Engineer: The site on this putative transcriptional regulator from Treponema has an exposed leucine amid charged helical residues. Here are the sequences, numbered sequentially along each chain.

Target: MDEKNKPVINLEATAANIKDFRLRKGYSVRDLQKIFGFSSVEAIYGWEKGKYLPSIDNLIILASIYGVSVDDIIIKG

Starting antibody Fv: VH: EVQLVQSGGDLVQPGGSLRLSCAVSGFTISKYLMTWVRQAPGRGLEWVSLILLMGKTLYADSVKGRFTISRDNSKNTLYLQMNSLRVEDTAVYYCARLEQLEDSPDVILYWGQGTLVTVSS VL: DIQMTQSPSALSASVGDRVTITCQASQDISSYVNWYQQKPGKAPKLLIYDASSLHTGVPSRFSGGGSGTDFTFTISSLQPEDIATYYCHQNYKAPFTFGQGTKVELK

Analyst: That leucine is target L23, flanked by K19, D20 and R24. All structures and binding effects here are a model's plausible guesses, not measurements.

Engineer: How do heavy-chain L58→M and light-chain K93→N alter recognition of the target?

Analyst: Predicted recognition worsens. Heavy-chain 58 leaves target R24 and only grazes L23. Light-chain 93 trades its salt bridge with target D31 for a hydrogen bond to G26's backbone. New contacts elsewhere, including a salt bridge to target R30, apparently fail to compensate.

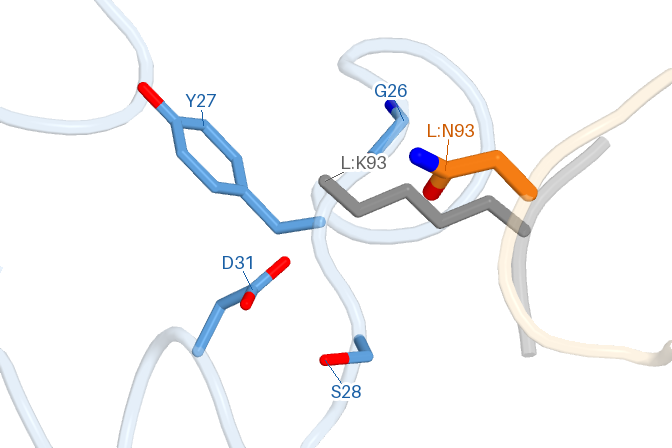
Light-chain K93→N near target G26, S28 and D31, with the old side chain gray, the new orange and target residues blue. The close-ups each come from a single predicted structure, whose polar contacts are dashed; the description keeps to bonds found in a majority of the models.

Engineer: Could heavy-chain L53→Q and E102→R, with light-chain F96→W, boost binding?

Analyst: No, predicted binding falls. Heavy-chain 53 stays against target A16 but loses its backbone hydrogen bond to D20. Heavy-chain R102 gains a backbone hydrogen bond with target K49, though their charges are alike. Light-chain 96 and heavy-chain L33 both lose touch with target L23, which may cost hydrophobic burial.

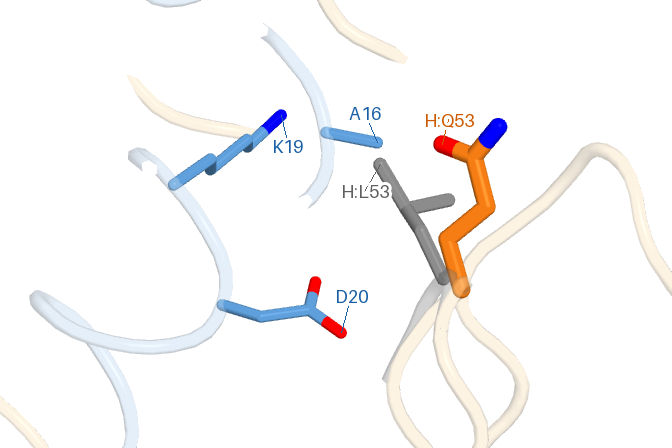
Heavy-chain L53→Q near target A16, K19 and D20.

Engineer: What happens with heavy-chain K56→S and light-chain A94→V?

Analyst: Predicted binding improves, making this the running best. The lysine held a positive charge beside target R24; serine keeps the packing and adds a hydrogen bond, plausibly relieving repulsion. The valine newly brushes target L23, and light-chain Y92 gains packing against target R30. Either swap could be responsible.

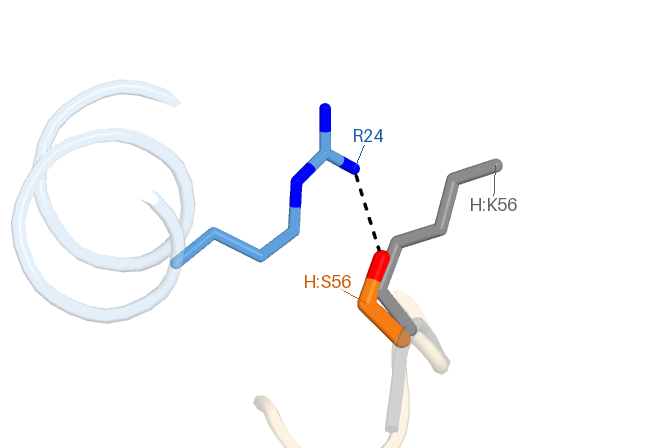
Heavy-chain K56→S beside target R24.

Engineer: Do heavy-chain S104→W and D106→F tighten or loosen the modelled complex?

Analyst: They loosen it greatly. Tryptophan merely skims target Y45, as serine did. Phenylalanine reaches target L23 but gives up the salt bridge to K19. Heavy-chain Q100 picks up a hydrogen bond to that lysine, perhaps a poor substitute for an opposite charge.

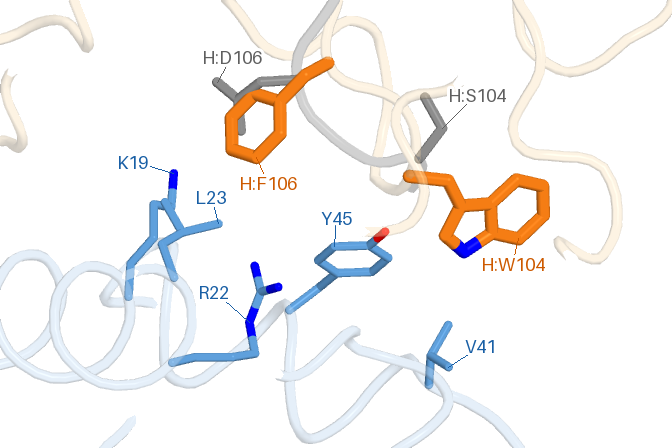
Heavy-chain S104→W and D106→F near target K19, L23 and Y45.

Engineer: Are heavy-chain L53→M, L58→V and D106→W likely to make the binder stickier?

Analyst: No, it is predicted to be far less sticky, with no reliable placement on the target. The old leucines touched target A16, D20, L23 and R24, and tryptophan cannot replace the aspartate's salt bridge to K19. Without new contacts to inspect, the cause stays uncertain.

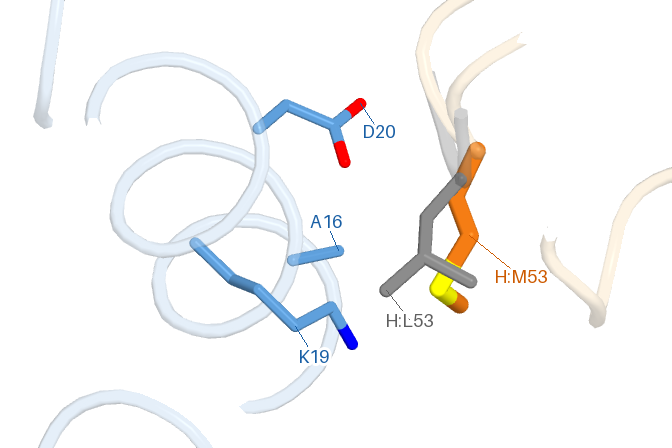
Heavy-chain L53→M near target A16, K19 and D20.

Engineer: How do heavy-chain L52→R, S56→T and D103→Y affect recognition?

Analyst: Predicted recognition worsens sharply, and the docking is uncertain. Heavy-chain L52 lay against target D20, L23 and R24, where arginine might crowd the patch and repel R24. The swaps also replace the serine bonded to target R24 and the aspartate paired with K49.

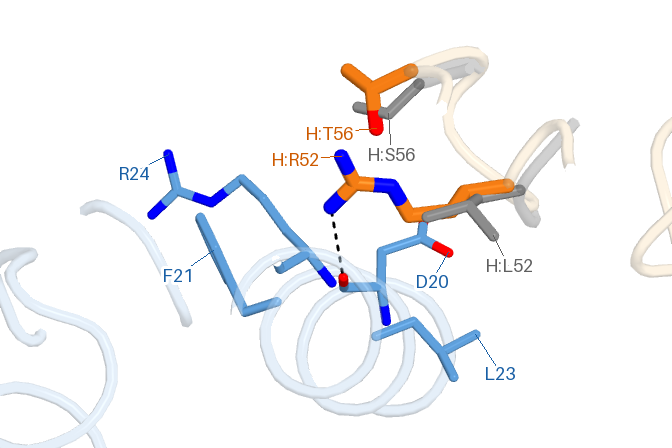
Heavy-chain L52→R and S56→T near target D20, L23 and R24.

Engineer: Could light-chain S30→D and S52→D strengthen binding?

Analyst: No, predicted binding stays about level, so neither is kept. Light-chain 30 goes from grazing target R30 to resting against it, without a salt bridge, while light-chain Y32 loses its packing there. Light-chain 52 has no consistent contact either way. Nearby opposite charges need not pair.

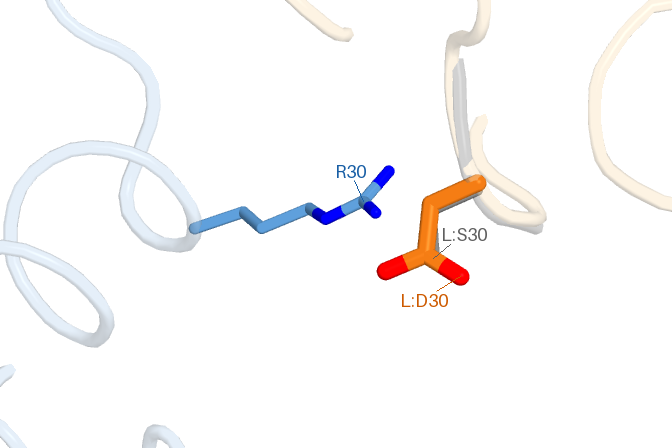
Light-chain S30→D beside target R30.

Engineer: What becomes of binding with heavy-chain L52→N, L53→R and L58→Y?

Analyst: It is predicted to deteriorate badly, with no dependable pose. These leucines faced the target helix from A16 to R24. More polar replacements may cover its hydrophobic surfaces poorly, but their effects cannot be separated.

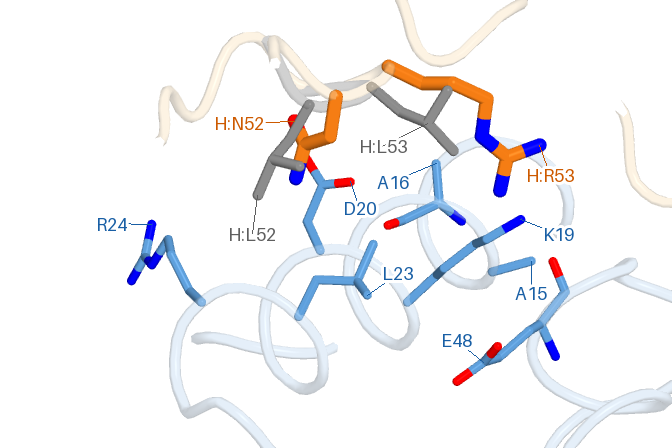
Heavy-chain L52→N and L53→R, laid onto the earlier design's pose, near target A16, D20, L23 and R24.

Engineer: In the model, do heavy-chain M54→T, G55→N and S56→Q tighten or loosen the complex?

Analyst: They loosen it considerably. Threonine adds a hydrogen bond to target D20 but abandons A16 and N17. Asparagine makes no lasting contact, and glutamine lacks serine's hydrogen bond to target R24. Heavy-chain K31 also loses its salt bridge to target E12, suggesting a wider disturbance.

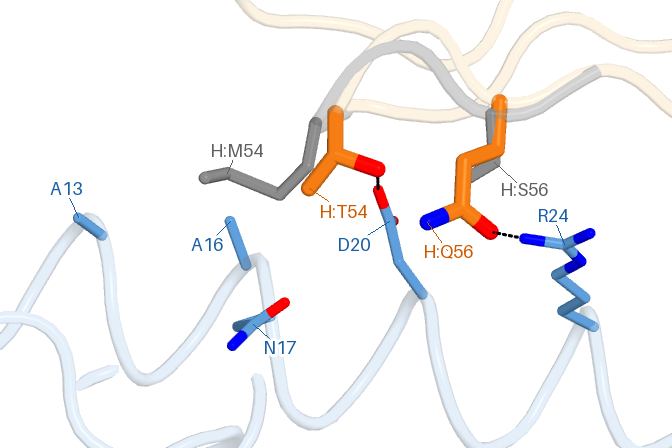
Heavy-chain M54→T and S56→Q near target A16, N17, D20 and R24.

Engineer: Would heavy-chain G55→L and S104→A, with light-chain Y92→F, make it stickier?

Analyst: No, the prediction is much less sticky. Phenylalanine keeps the packing against target S28 and R30 but loses the hydrogen bond to S28, and light-chain Y32 slips off R30. The heavy-chain positions still only brush target D20 and Y45. These changes hardly explain the drop; perhaps the loop needs glycine's backbone freedom.

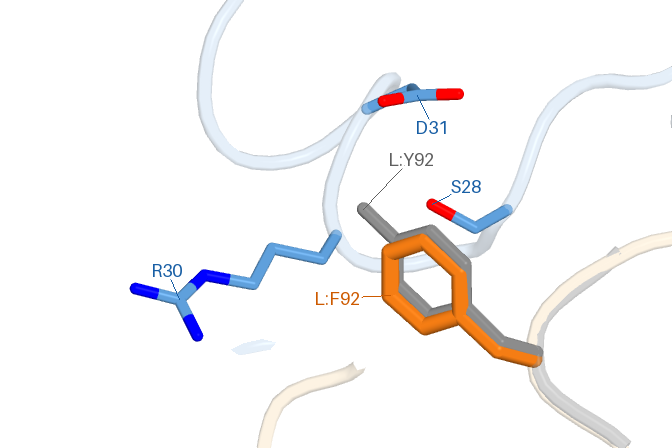
Light-chain Y92→F near target S28, R30 and D31.

Engineer: How does recognition change with heavy-chain M54→L and E102→D, plus light-chain K93→R?

Analyst: Predicted recognition improves, and all three join the running best. Leucine retains packing against target A16 and N17 and the backbone hydrogen bond to D20, though it no longer packs against D20. Arginine keeps the contact with target S28 and the D31 salt bridge. Hydrogen bonds from heavy-chain 102 to target K49, heavy-chain S56 to R24 and light-chain Y92 to S28 disappear, so the contacts leave the gain unexplained.

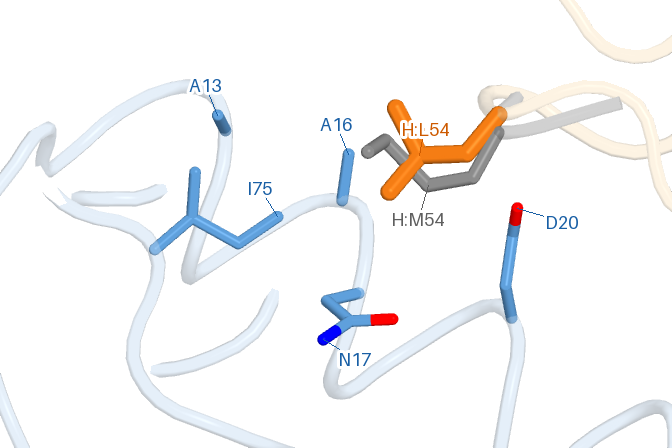
Heavy-chain M54→L near target A16, N17 and D20.

Engineer: Could heavy-chain L54→V, with light-chain R93→H and F96→Y, boost binding?

Analyst: No, they are predicted to reduce it. Valine packs against target A16 and D20 but misses N17. Histidine offers target D31 a hydrogen bond in place of a salt bridge, while tyrosine grazes L23 as phenylalanine did. Shorter reach and lost charge are both plausible costs.

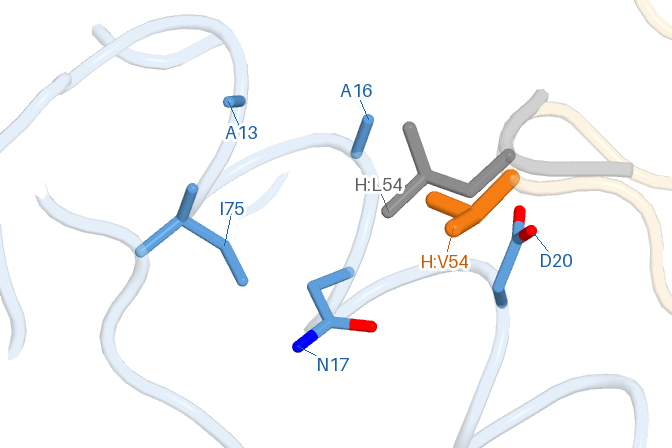
Heavy-chain L54→V near target A16, N17 and D20.

Engineer: What happens when the binder carries heavy-chain L54→G with light-chain R93→K and V94→A?

Analyst: Predicted binding deteriorates. Glycine keeps the backbone hydrogen bond to target D20 but has no side chain to cover A16 and N17. Lysine still pairs with target D31 yet leaves S28, and alanine falls short of L23. The combined loss of packing may be the cause.

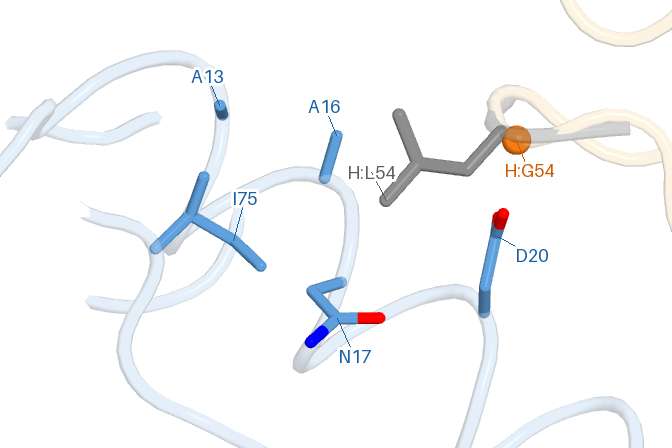
Heavy-chain L54→G near target A16, N17 and D20.

Engineer: Do heavy-chain L52→K and Q100→V tighten or loosen the computed complex?

Analyst: They loosen it severely, leaving no trustworthy pose. The glutamine rested against target Y45, and lysine brings positive charge to the patch by L23 and R24. Every replacement of heavy-chain L52 gives this result, though always alongside other swaps.

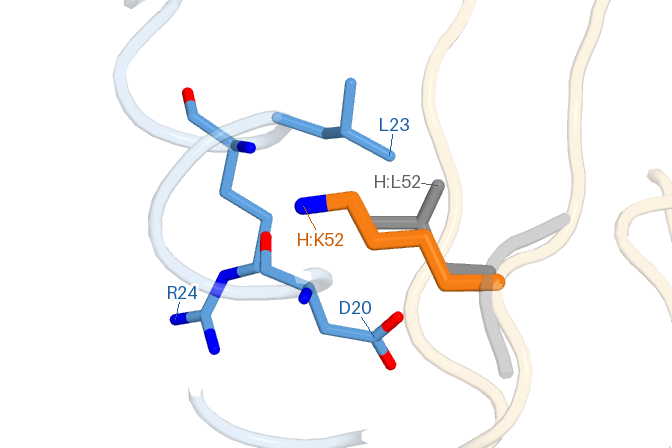
Heavy-chain L52→K, laid onto the earlier design's pose, near target D20, L23 and R24.

Engineer: Are heavy-chain Q100→Y and D106→Q likely to make it stickier?

Analyst: No, it is expected to be far less sticky. Tyrosine leaves target Y45 for K49, and both new residues hydrogen-bond to K19, but the salt bridge there is gone. Light-chain Y32 also loses target R30. Even polar partners seem not to replace the aspartate.

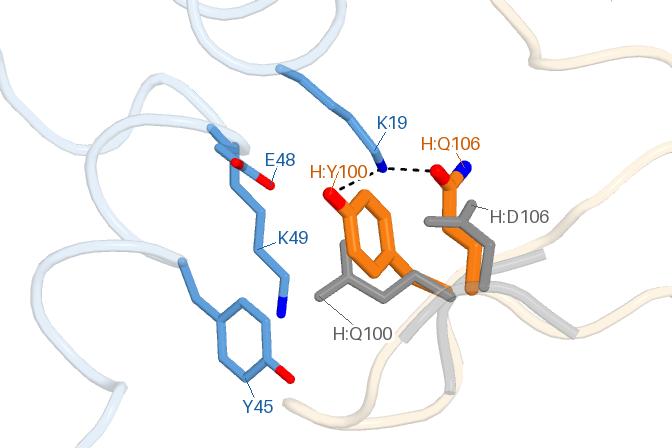
Heavy-chain Q100→Y and D106→Q near target K19, Y45 and K49.

Engineer: Which design is best overall?

Analyst: The one with heavy-chain M54→L, K56→S and E102→D and light-chain K93→R and A94→V. It is predicted to bind far better than the start, with a confidently modelled interface.

Its sequence: VH: EVQLVQSGGDLVQPGGSLRLSCAVSGFTISKYLMTWVRQAPGRGLEWVSLILLLGSTLYADSVKGRFTISRDNSKNTLYLQMNSLRVEDTAVYYCARLEQLDDSPDVILYWGQGTLVTVSS VL: DIQMTQSPSALSASVGDRVTITCQASQDISSYVNWYQQKPGKAPKLLIYDASSLHTGVPSRFSGGGSGTDFTFTISSLQPEDIATYYCHQNYRVPFTFGQGTKVELK

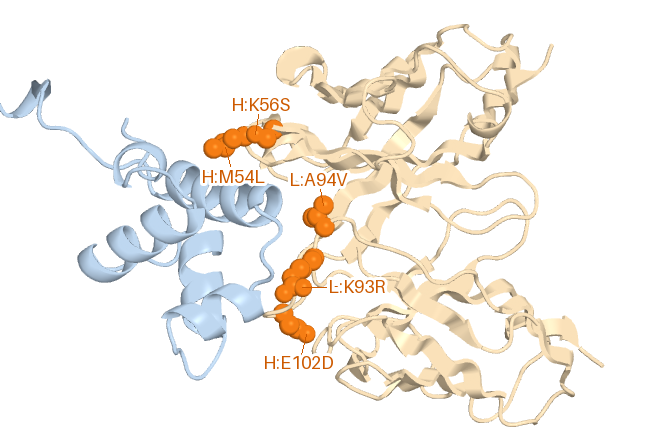
The whole final complex, with the target pale blue, the binder pale orange and side chains that differ from the start as orange spheres.

Engineer: So what does this target want from a binder?

Analyst: The predictions favor hydrophobic cover on the helix from A16 to R24: leucines at heavy-chain 33, 52, 53 and 54, with the backbone of the last two bonded to target D20, glycine at 55 and a small, neutral serine at 56. Around that, they favor matched charges: heavy-chain K31 for target E12, heavy-chain D106 for K19, heavy-chain D103 for K49 and light-chain R93 for D31. Light-chain Y32 and Y92 cover target S28 to R30, and heavy-chain Q100 rests on Y45.

Since the swaps come in groups, individual preferences remain inferences. The predictions argue against positive charge beside target R24, polar replacements for heavy-chain L52 or L53, shrinking heavy-chain L54, and trading salt bridges for neutral hydrogen bonds or aromatic bulk.